Design review of a minibinder against a bacterial Fido domain-containing protein

Target sequence: MNEPKWLKHNVVSHVHNLLLAEHGGPAGVRDESLLHSALDRPKNKFSYEPHCSLHEMAAAYTFGIARNHPFVDGNKRTAFVCGALFLELNGFVVTASEADTVVAMESVAAGNLDESQLADWFRSNSVDS

Starting binder: RNRILERFKRDGAGSRYRYVFPLARAENEEILRRMLAYAREKHGERLADALEPLWEALMEQLRENAEDDQ

Predicted complex (target, then binder):
């Protein structure tokens, strides 16, 4: 598999700013180290698992941000949007309804949906474009 | 007809964060300007002003990838 198009730090920062502009909440990165760690998670997965799917790497983005909580606010929304944007850049369209997305992200935050299950969720809720 | 502009209008009607996804497919400044004009008209300057730097960051990333492939 060719190396996927990754999300750069400044792209993620702009996604976060957009979500705050829409939904409100305090700005800022609570922990830059946790943000970098979350953004490295899918790259590390690709490095160690040459057969991992794009959906598994999208889940690594989303799970990493949601669980590491690197921002002061907007972590769940930013987490989802980053995973979905990664898929969009790499040839998939996320098809989930807004309601289904909220349920999935609340399940991740509550510890009721693990990373492997989140990858399955992305696989079931995206189409090749 | 421009299918990505139609997708932009459709996706953002539900939740405005969904505008992000077709932005990644905006291949030139003409398409972007039409997207931003639509978002500004429907939701105001604040949203459009947040979308533009995101698009610029995505385009910069895509340009860097193209240079590496030469």
């Amino acid at each position: 598999m060719n190396e996927p198009k990754w999300l750069k730090h400044n792209v993620v920062s702009h996604v976060h700013n957009l979500l705050l502009a829409e939904h409100g909440g305090p700005a800022g990165v609570r922990d830059e180290s946790l943000l970098h760690s979350a953004l490295d998670r899918p790259k590390n997965k690709f490095s160690y698992e040459p057969h991992c799917s794009l959906h598994e790497m999208a889940a690594a983005y989303t799970f990493g941000i949601a669980r590491n909580h690197p921002f002061v606010d907007g972590n769940k929304r930013t987490a989802f949007v980053c995973g979905a944007l990664f898929l969009e850049l790499n040839g998939f369209v996320v098809t989930a309804s807004e309601a289904d997305t909220v349920v999935a992200m609340e399940s991740v935050a509550a510890g009721n949906l693990d990373e492997s299950q989140l990858a399955d969720w992305f696989r079931s809720n995206s189409v090749d474009s | 007809r421009n299918r990505i502009l139609e997708r932009f209008k459709r996706d953002g009607a539900g939740s405005r964060y969904r505008y992000v996804f077709p932005l990644a497919r905006a291949e030139n400044e003409e398409i972007l300007r039409r997207m931003l004009a639509y978002a500004r008209e429907k939701h105001g300057e604040r949203l459009a002003d947040a979308l533009e730097p995101l698009w610029e960051a995505l385009m910069e990333q895509l340009r860097e990838n193209a240079e590496d492939d030469q």

All structures and binding outcomes described here were computed, and none was measured.

1. Binder Leu54, which lay against target Val11, His14 and Val15, was changed to Trp, and Glu64, salt-bridged to target Lys8, to Met. The predicted interface was far worse than that of the starting design, the initial reference. No reliable pose emerged. Crowding by the indole or loss of the charge pair could have been responsible.

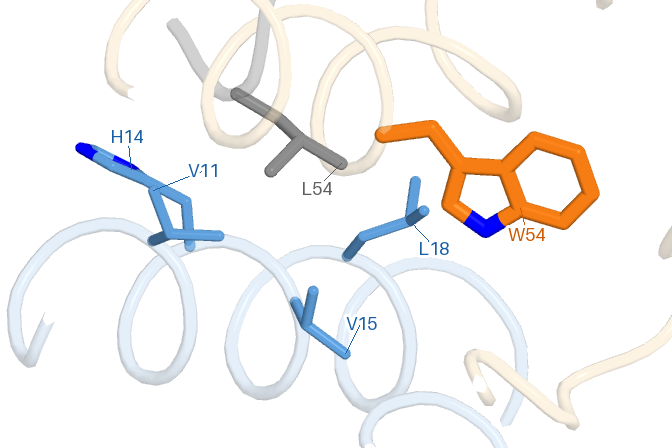
Leu54 to Trp, with the old side chain gray, the new one orange, and target Val11, His14, Val15 and Leu18 blue. Only one of the repeated predictions is pictured each time, with dashes for its possible hydrogen bonds; only those that persist from model to model count as bonds in the text.

2. This mutant combined Phe21 to Trp in binder helix 2 with Gln61 to Ala in helix 4. Phe21 had contacted target Val81, Ala84, Leu85 and Glu88, while Gln61 had hydrogen-bonded to the backbone of target Trp6 and Lys8. Binding-wise, the mutant was predicted to be severely impaired. The binder sat differently, with Trp21 only grazing target Glu88 and Ala61 against target Val11 and His14. Either substitution may have removed an anchor.

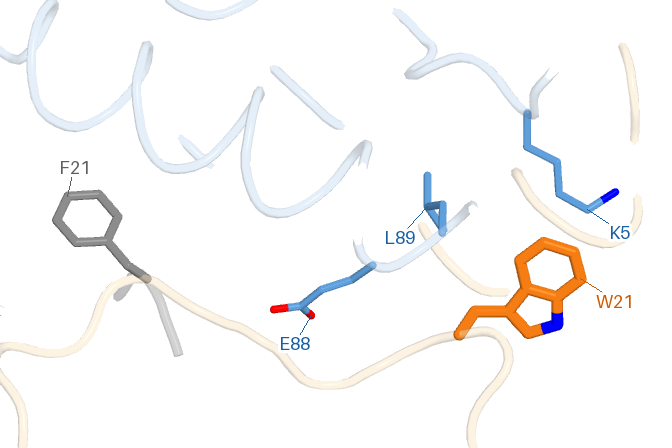
Phe21 to Trp, with target Lys5, Glu88 and Leu89.

3. Binder Arg7, salt-bridged to target Glu88, became Phe, and Leu51, resting on target Leu18, became Tyr. The prediction was a probable impairment. Phe7 found no lasting contact, while Tyr51 stayed on Leu18. The pose shifted and binder Arg16 lost its packing and hydrogen bond with target Glu22, a loss that new contacts elsewhere apparently did not offset.

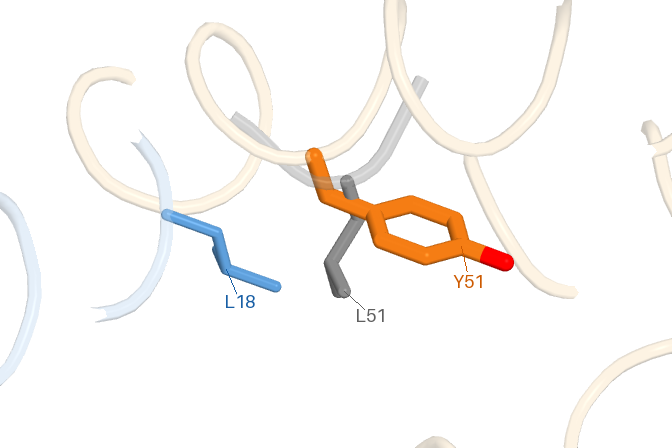
Leu51 to Tyr, with target Leu18.

4. Modeled next were Tyr17 to His and Gln61 to Arg. Binder Tyr17, in helix 2, had nestled against target Leu19, Phe80 and Val81, and Gln61 had held the target backbone. The pair appeared to impair binding greatly, and the binder could not be placed with confidence. Histidine may have been too polar for that patch, or arginine a poor substitute for the amide.

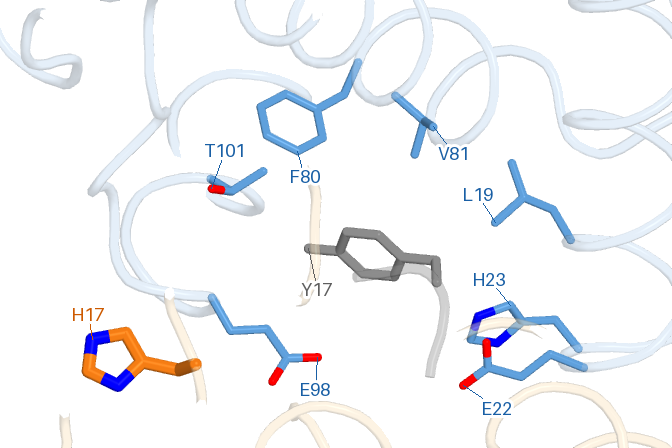
Tyr17 to His, with target residues including Leu19, Glu22, Phe80 and Val81.

5. Binder Ala57, in helix 4, touched target Val11. Engineered into the reference, Ala57 to Gln loosened predicted binding sharply and left no dependable pose. The site probably had room for a methyl group but not a long polar side chain.

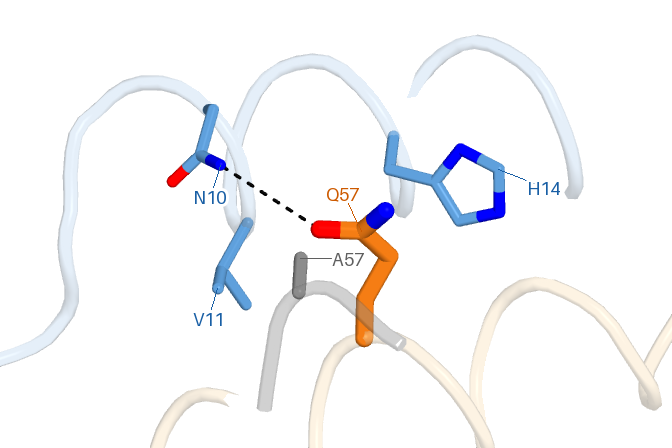
Ala57 to Gln, with target Asn10, Val11 and His14.

6. Phe21 to Tyr added a hydroxyl to the binder ring beside target Val81 and Leu85, and Gln61 to Lys replaced the amide bonded to target Trp6 and Lys8. The computed interface was much poorer than the reference's, with no settled placement. Burying a hydroxyl could have been costly, as could losing the amide's ability to both donate and accept hydrogen bonds.

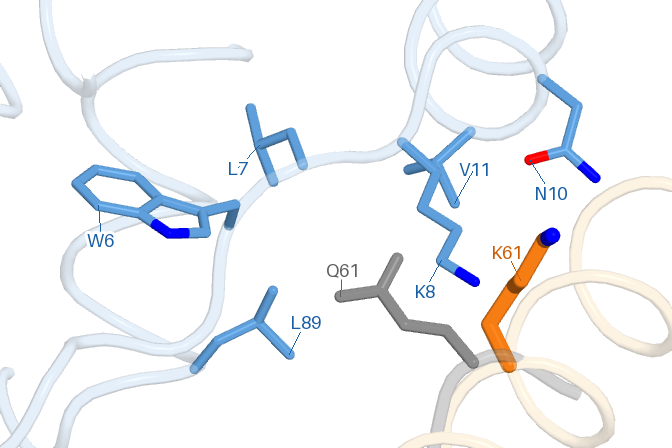
Gln61 to Lys, with target residues including Trp6, Leu7 and Lys8.

7. Three binder mutations came together: Arg16 to Asn, Phe21 to Tyr and Leu54 to Ser. Arg16 had formed a salt bridge with target Glu22, while Phe21 and Leu54 had covered the patches around target Leu85 and Val15. In binding terms, the mutant was predicted to be badly impaired. Its pose was uncertain, plausibly because a charge pair and two nonpolar contacts were disturbed at once.

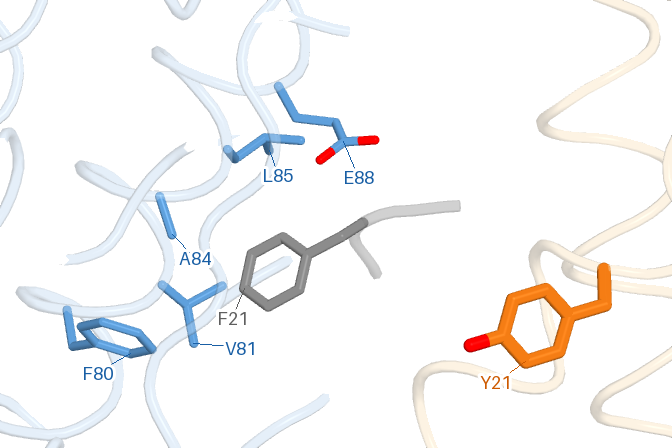
Phe21 to Tyr, with target Phe80, Val81, Ala84, Leu85 and Glu88.

8. Ala57 to Trp put a large ring where the binder's methyl group had met target Val11. A major impairment was the computed result. No convincing complex formed, which, together with the glutamine mutant, suggested that space here was tight even for a hydrophobic residue.

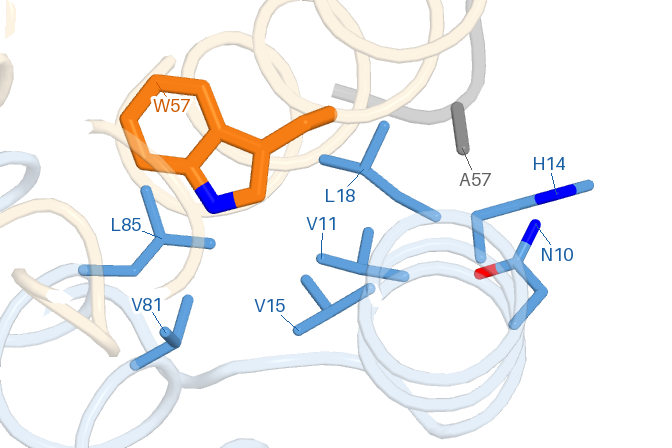
Ala57 to Trp, with target residues including Asn10, Val11 and His14.

9. Leu54 to Lys was modeled alone, at the binder position facing target Val11, His14 and Val15. It appeared to weaken binding drastically, and no trustworthy pose resulted. The likely cause was a charged amine forced against two valines that could not compensate for its lost water.

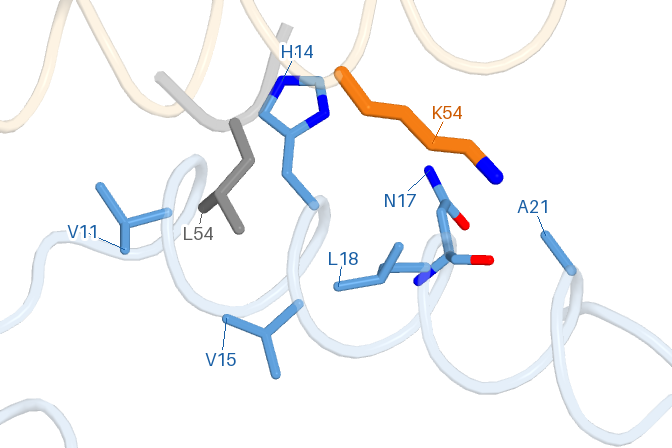
Leu54 to Lys, with target residues including Val11, His14, Val15 and Leu18.

10. Binder Ser15 hydrogen-bonded to target Glu98, and binder Glu60 just brushed target Asn10. Introduced together, Ser15 to Asn and Glu60 to Phe greatly loosened predicted binding. The placement was unresolved, and these modest original contacts did not readily explain so large a loss.

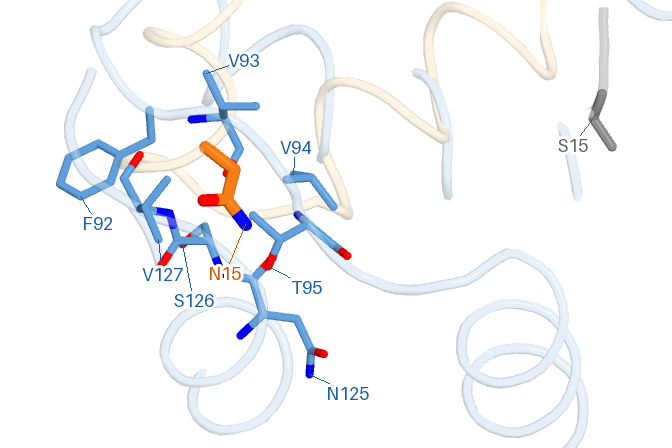
Ser15 to Asn, with target Phe92 through Thr95 and Asn125 through Val127.

11. Ala57 to Gly removed the binder methyl group that touched target Val11. The modeled interface was far inferior to the reference's, without a reliable pose. Lost packing and glycine's tendency to destabilize helices may both have contributed. Alanine thus seemed a close fit, outperforming both smaller and larger replacements.

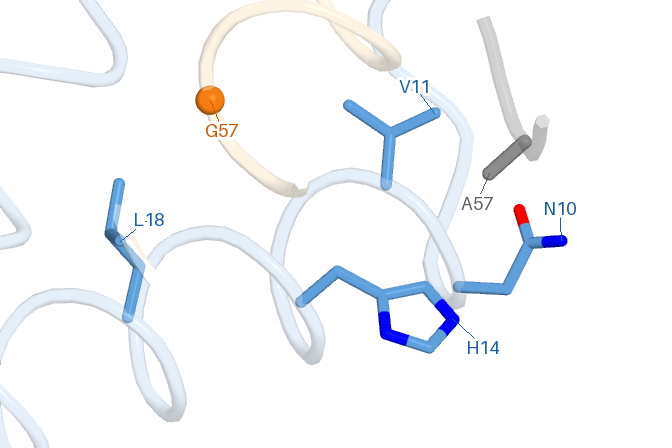
Ala57 to Gly, with target Asn10, Val11, His14 and Leu18.

12. Arg25 to Asn shortened a binder helix 2 residue that had salt-bridged to target Glu88 and hydrogen-bonded to its backbone and to target Ser129. Predicted binding was essentially unchanged, and the mutation was not kept. Asn25 made no persistent contact, and the binder also lost backbone hydrogen bonds to target Glu22. Arginine's polar contacts may have gained little over interactions with water.

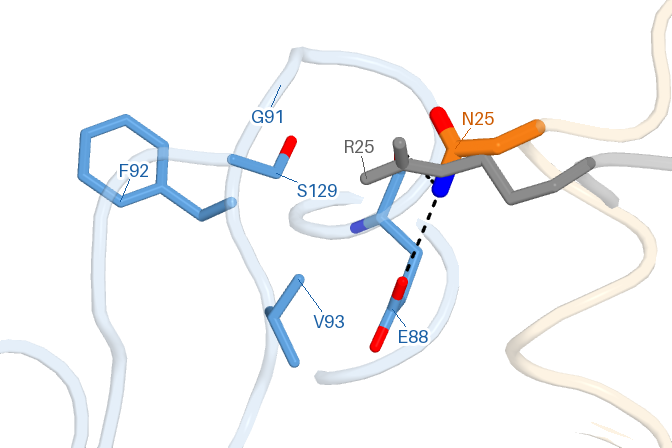
Arg25 to Asn, with target residues including Glu88 and Ser129.

13. Pro53 to Leu altered a binder helix 4 residue lying against target His14. The model indicated a probable improvement, and this mutant became the reference. Leu53 touched the same histidine, so the gain may have come from a more regular helix or a snugger fit against the ring.

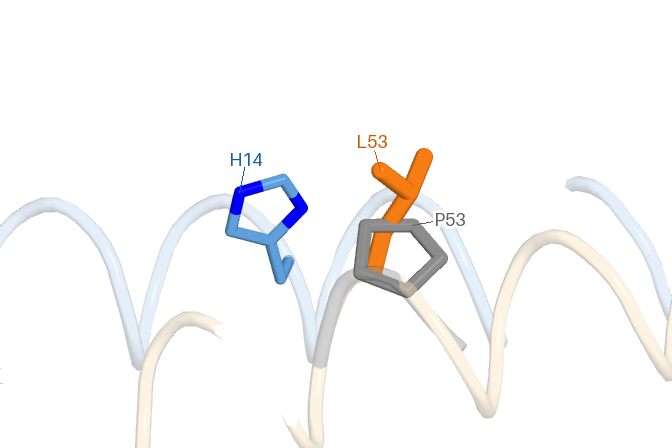
Pro53 to Leu, with target His14.

14. The next model carried Arg16 to Lys and Gln61 to Met. Binder Arg16 had contacted target Glu22, and Gln61 the backbone of target Trp6 and Lys8. The pair appeared to impair binding. Lys16 moved to target His23 and Glu98, gaining a salt bridge but nearing the positive charge of target Arg77. Met61 lay against target Leu7, Lys8, Val11 and Leu89 without the former hydrogen bonds. Repulsion or those missing bonds may have outweighed the added packing.

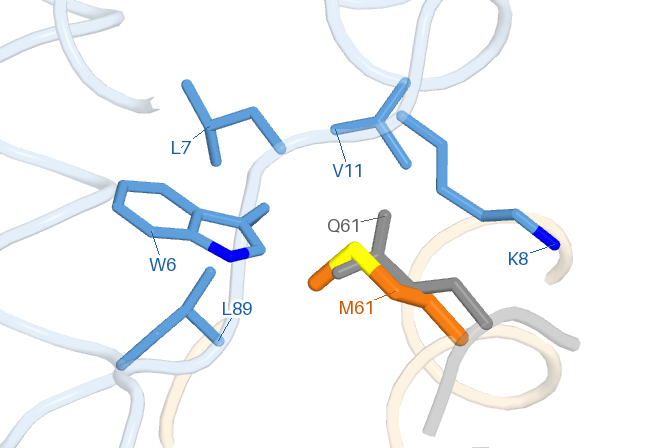
Gln61 to Met, with target Trp6, Leu7, Lys8, Val11 and Leu89.

15. Tyr17 to Phe removed the hydroxyl from a binder residue that, in this reference, hydrogen-bonded to target Glu98. Built into the reference, it loosened predicted binding. Phe17 still met target Leu19, Phe80 and Val81 but no longer reached Glu98, suggesting that the hydroxyl was useful in this pose.

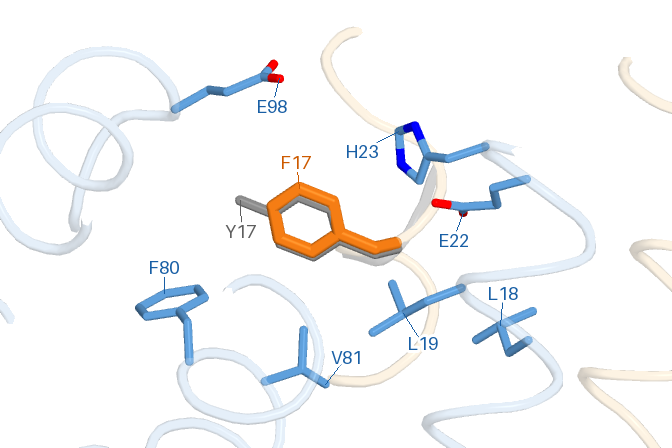
Tyr17 to Phe, with target residues including Leu19, Phe80, Val81 and Glu98.

16. Asp11 to Ala changed a binder loop residue with no stable target contact, and Leu54 to Val shortened the side chain on target His14 and Val15. The predicted interface was better, and both mutations entered the reference. Val54 kept both contacts, Ala11 remained unengaged, and binder Ser15 and Arg18 gained contacts with target Glu98 as Tyr17 lost its own. A compact hydrophobe may have let the helix settle, although the loop mutation could equally have helped.

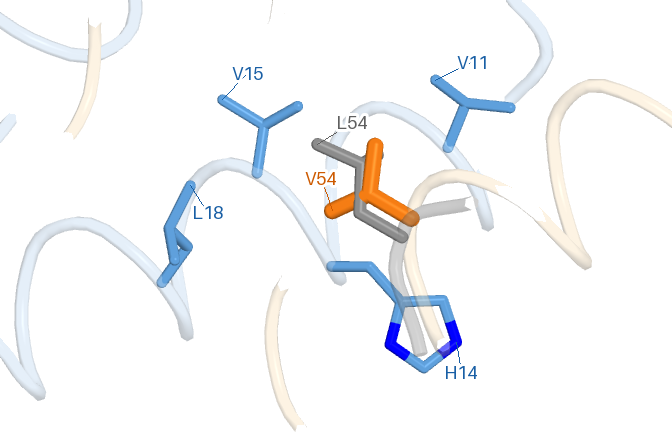
Leu54 to Val, with target Val11, His14, Val15 and Leu18.

17. Binder Arg18, which leaned on target Glu98, became Ile, and Leu47, in glancing contact with target Leu18, became Val. As for binding, the mutant was computed to be strongly impaired. Ile18 met target Phe80, and Val47 met target Ala21 and Glu22. Binder Ser15 lost a hydrogen bond to Glu98, and binder Arg16 and Tyr17 lost theirs to Glu22, which may have accounted for the decline.

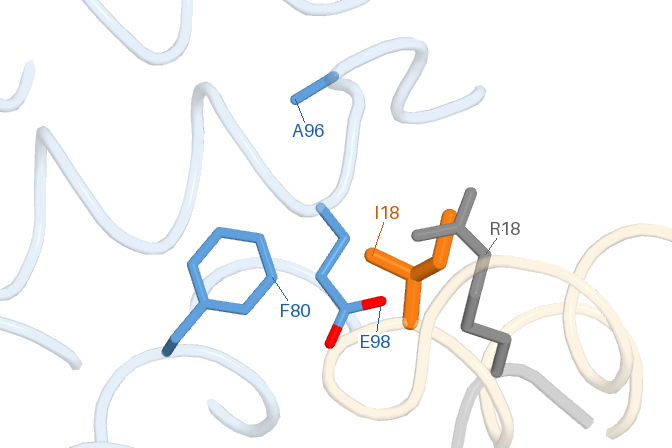
Arg18 to Ile, with target Phe80, Ala96 and Glu98.

18. Arg18 to Ile was combined with Pro22 to Ile in binder helix 2 and Glu27 to Arg in a loop. Of the old residues, only Arg18 had consistently touched the target, at Glu98. The prediction was a probable improvement, and all three were kept. In a shifted pose, Ile18 met target Glu88, binder Ala13 reached target Glu22 and His23, and binder Phe21 reached target Leu89, while binder Arg7 lost its salt bridge. Ile22 and Arg27 made no lasting contact, so they may have acted through helix shape or charge. The effect of Ile18 seemed to depend on the accompanying mutations.

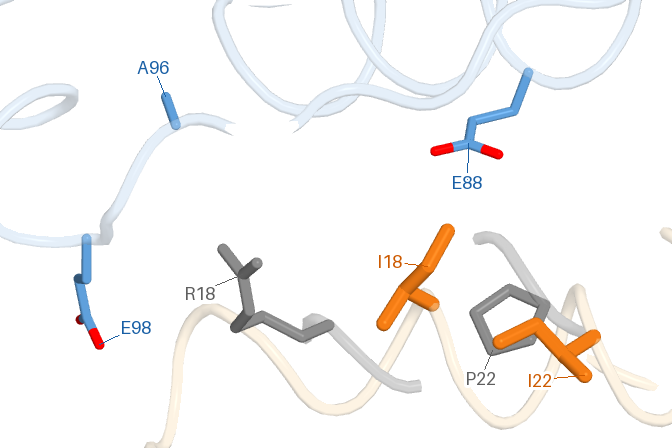
Arg18 to Ile and Pro22 to Ile, with target Glu88, Ala96 and Glu98.

This last mutant was the best overall, with a confidently modeled interface and far better predicted binding than the start. It carried Asp11 to Ala, Arg18 to Ile, Pro22 to Ile, Glu27 to Arg, Pro53 to Leu and Leu54 to Val.

Final binder: RNRILERFKRAGAGSRYIYVFILARARNEEILRRMLAYAREKHGERLADALELVWEALMEQLRENAEDDQ

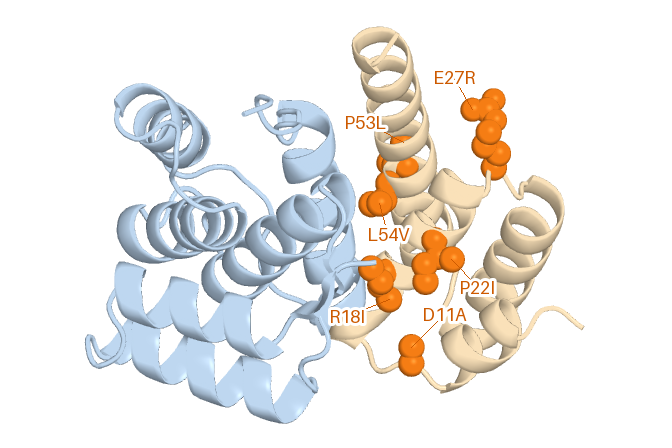
The final complex, with the target pale blue, the binder pale orange and the side chains that differ from the start as orange spheres.

The predictions favored a binder that laid two helices on largely nonpolar target patches. Against target Val11, His14, Val15 and Leu18, binder helix 4 did best with leucine at 53, a modest aliphatic residue at 54 and alanine at 57. Glutamine at binder position 61 held the backbone of target Trp6 and Lys8, beside a salt bridge from binder Glu64 to Lys8. On helix 2, the models favored tyrosine at 17 against target Val81 and phenylalanine at 21 against target Leu85 and Leu89, with binder Arg16 paired to target Glu22. Binder positions 16, 21, 61 and 64 were changed only in combinations, so their preferences were less certain.

The predictions disfavored lysine at binder position 54, larger or smaller residues at 57, and removal of the hydroxyl at 17. Mutants with a larger ring at 21 or without the amide at 61 also fared worse. Both mutants that replaced a helical proline improved, although only Pro53 to Leu was tested alone.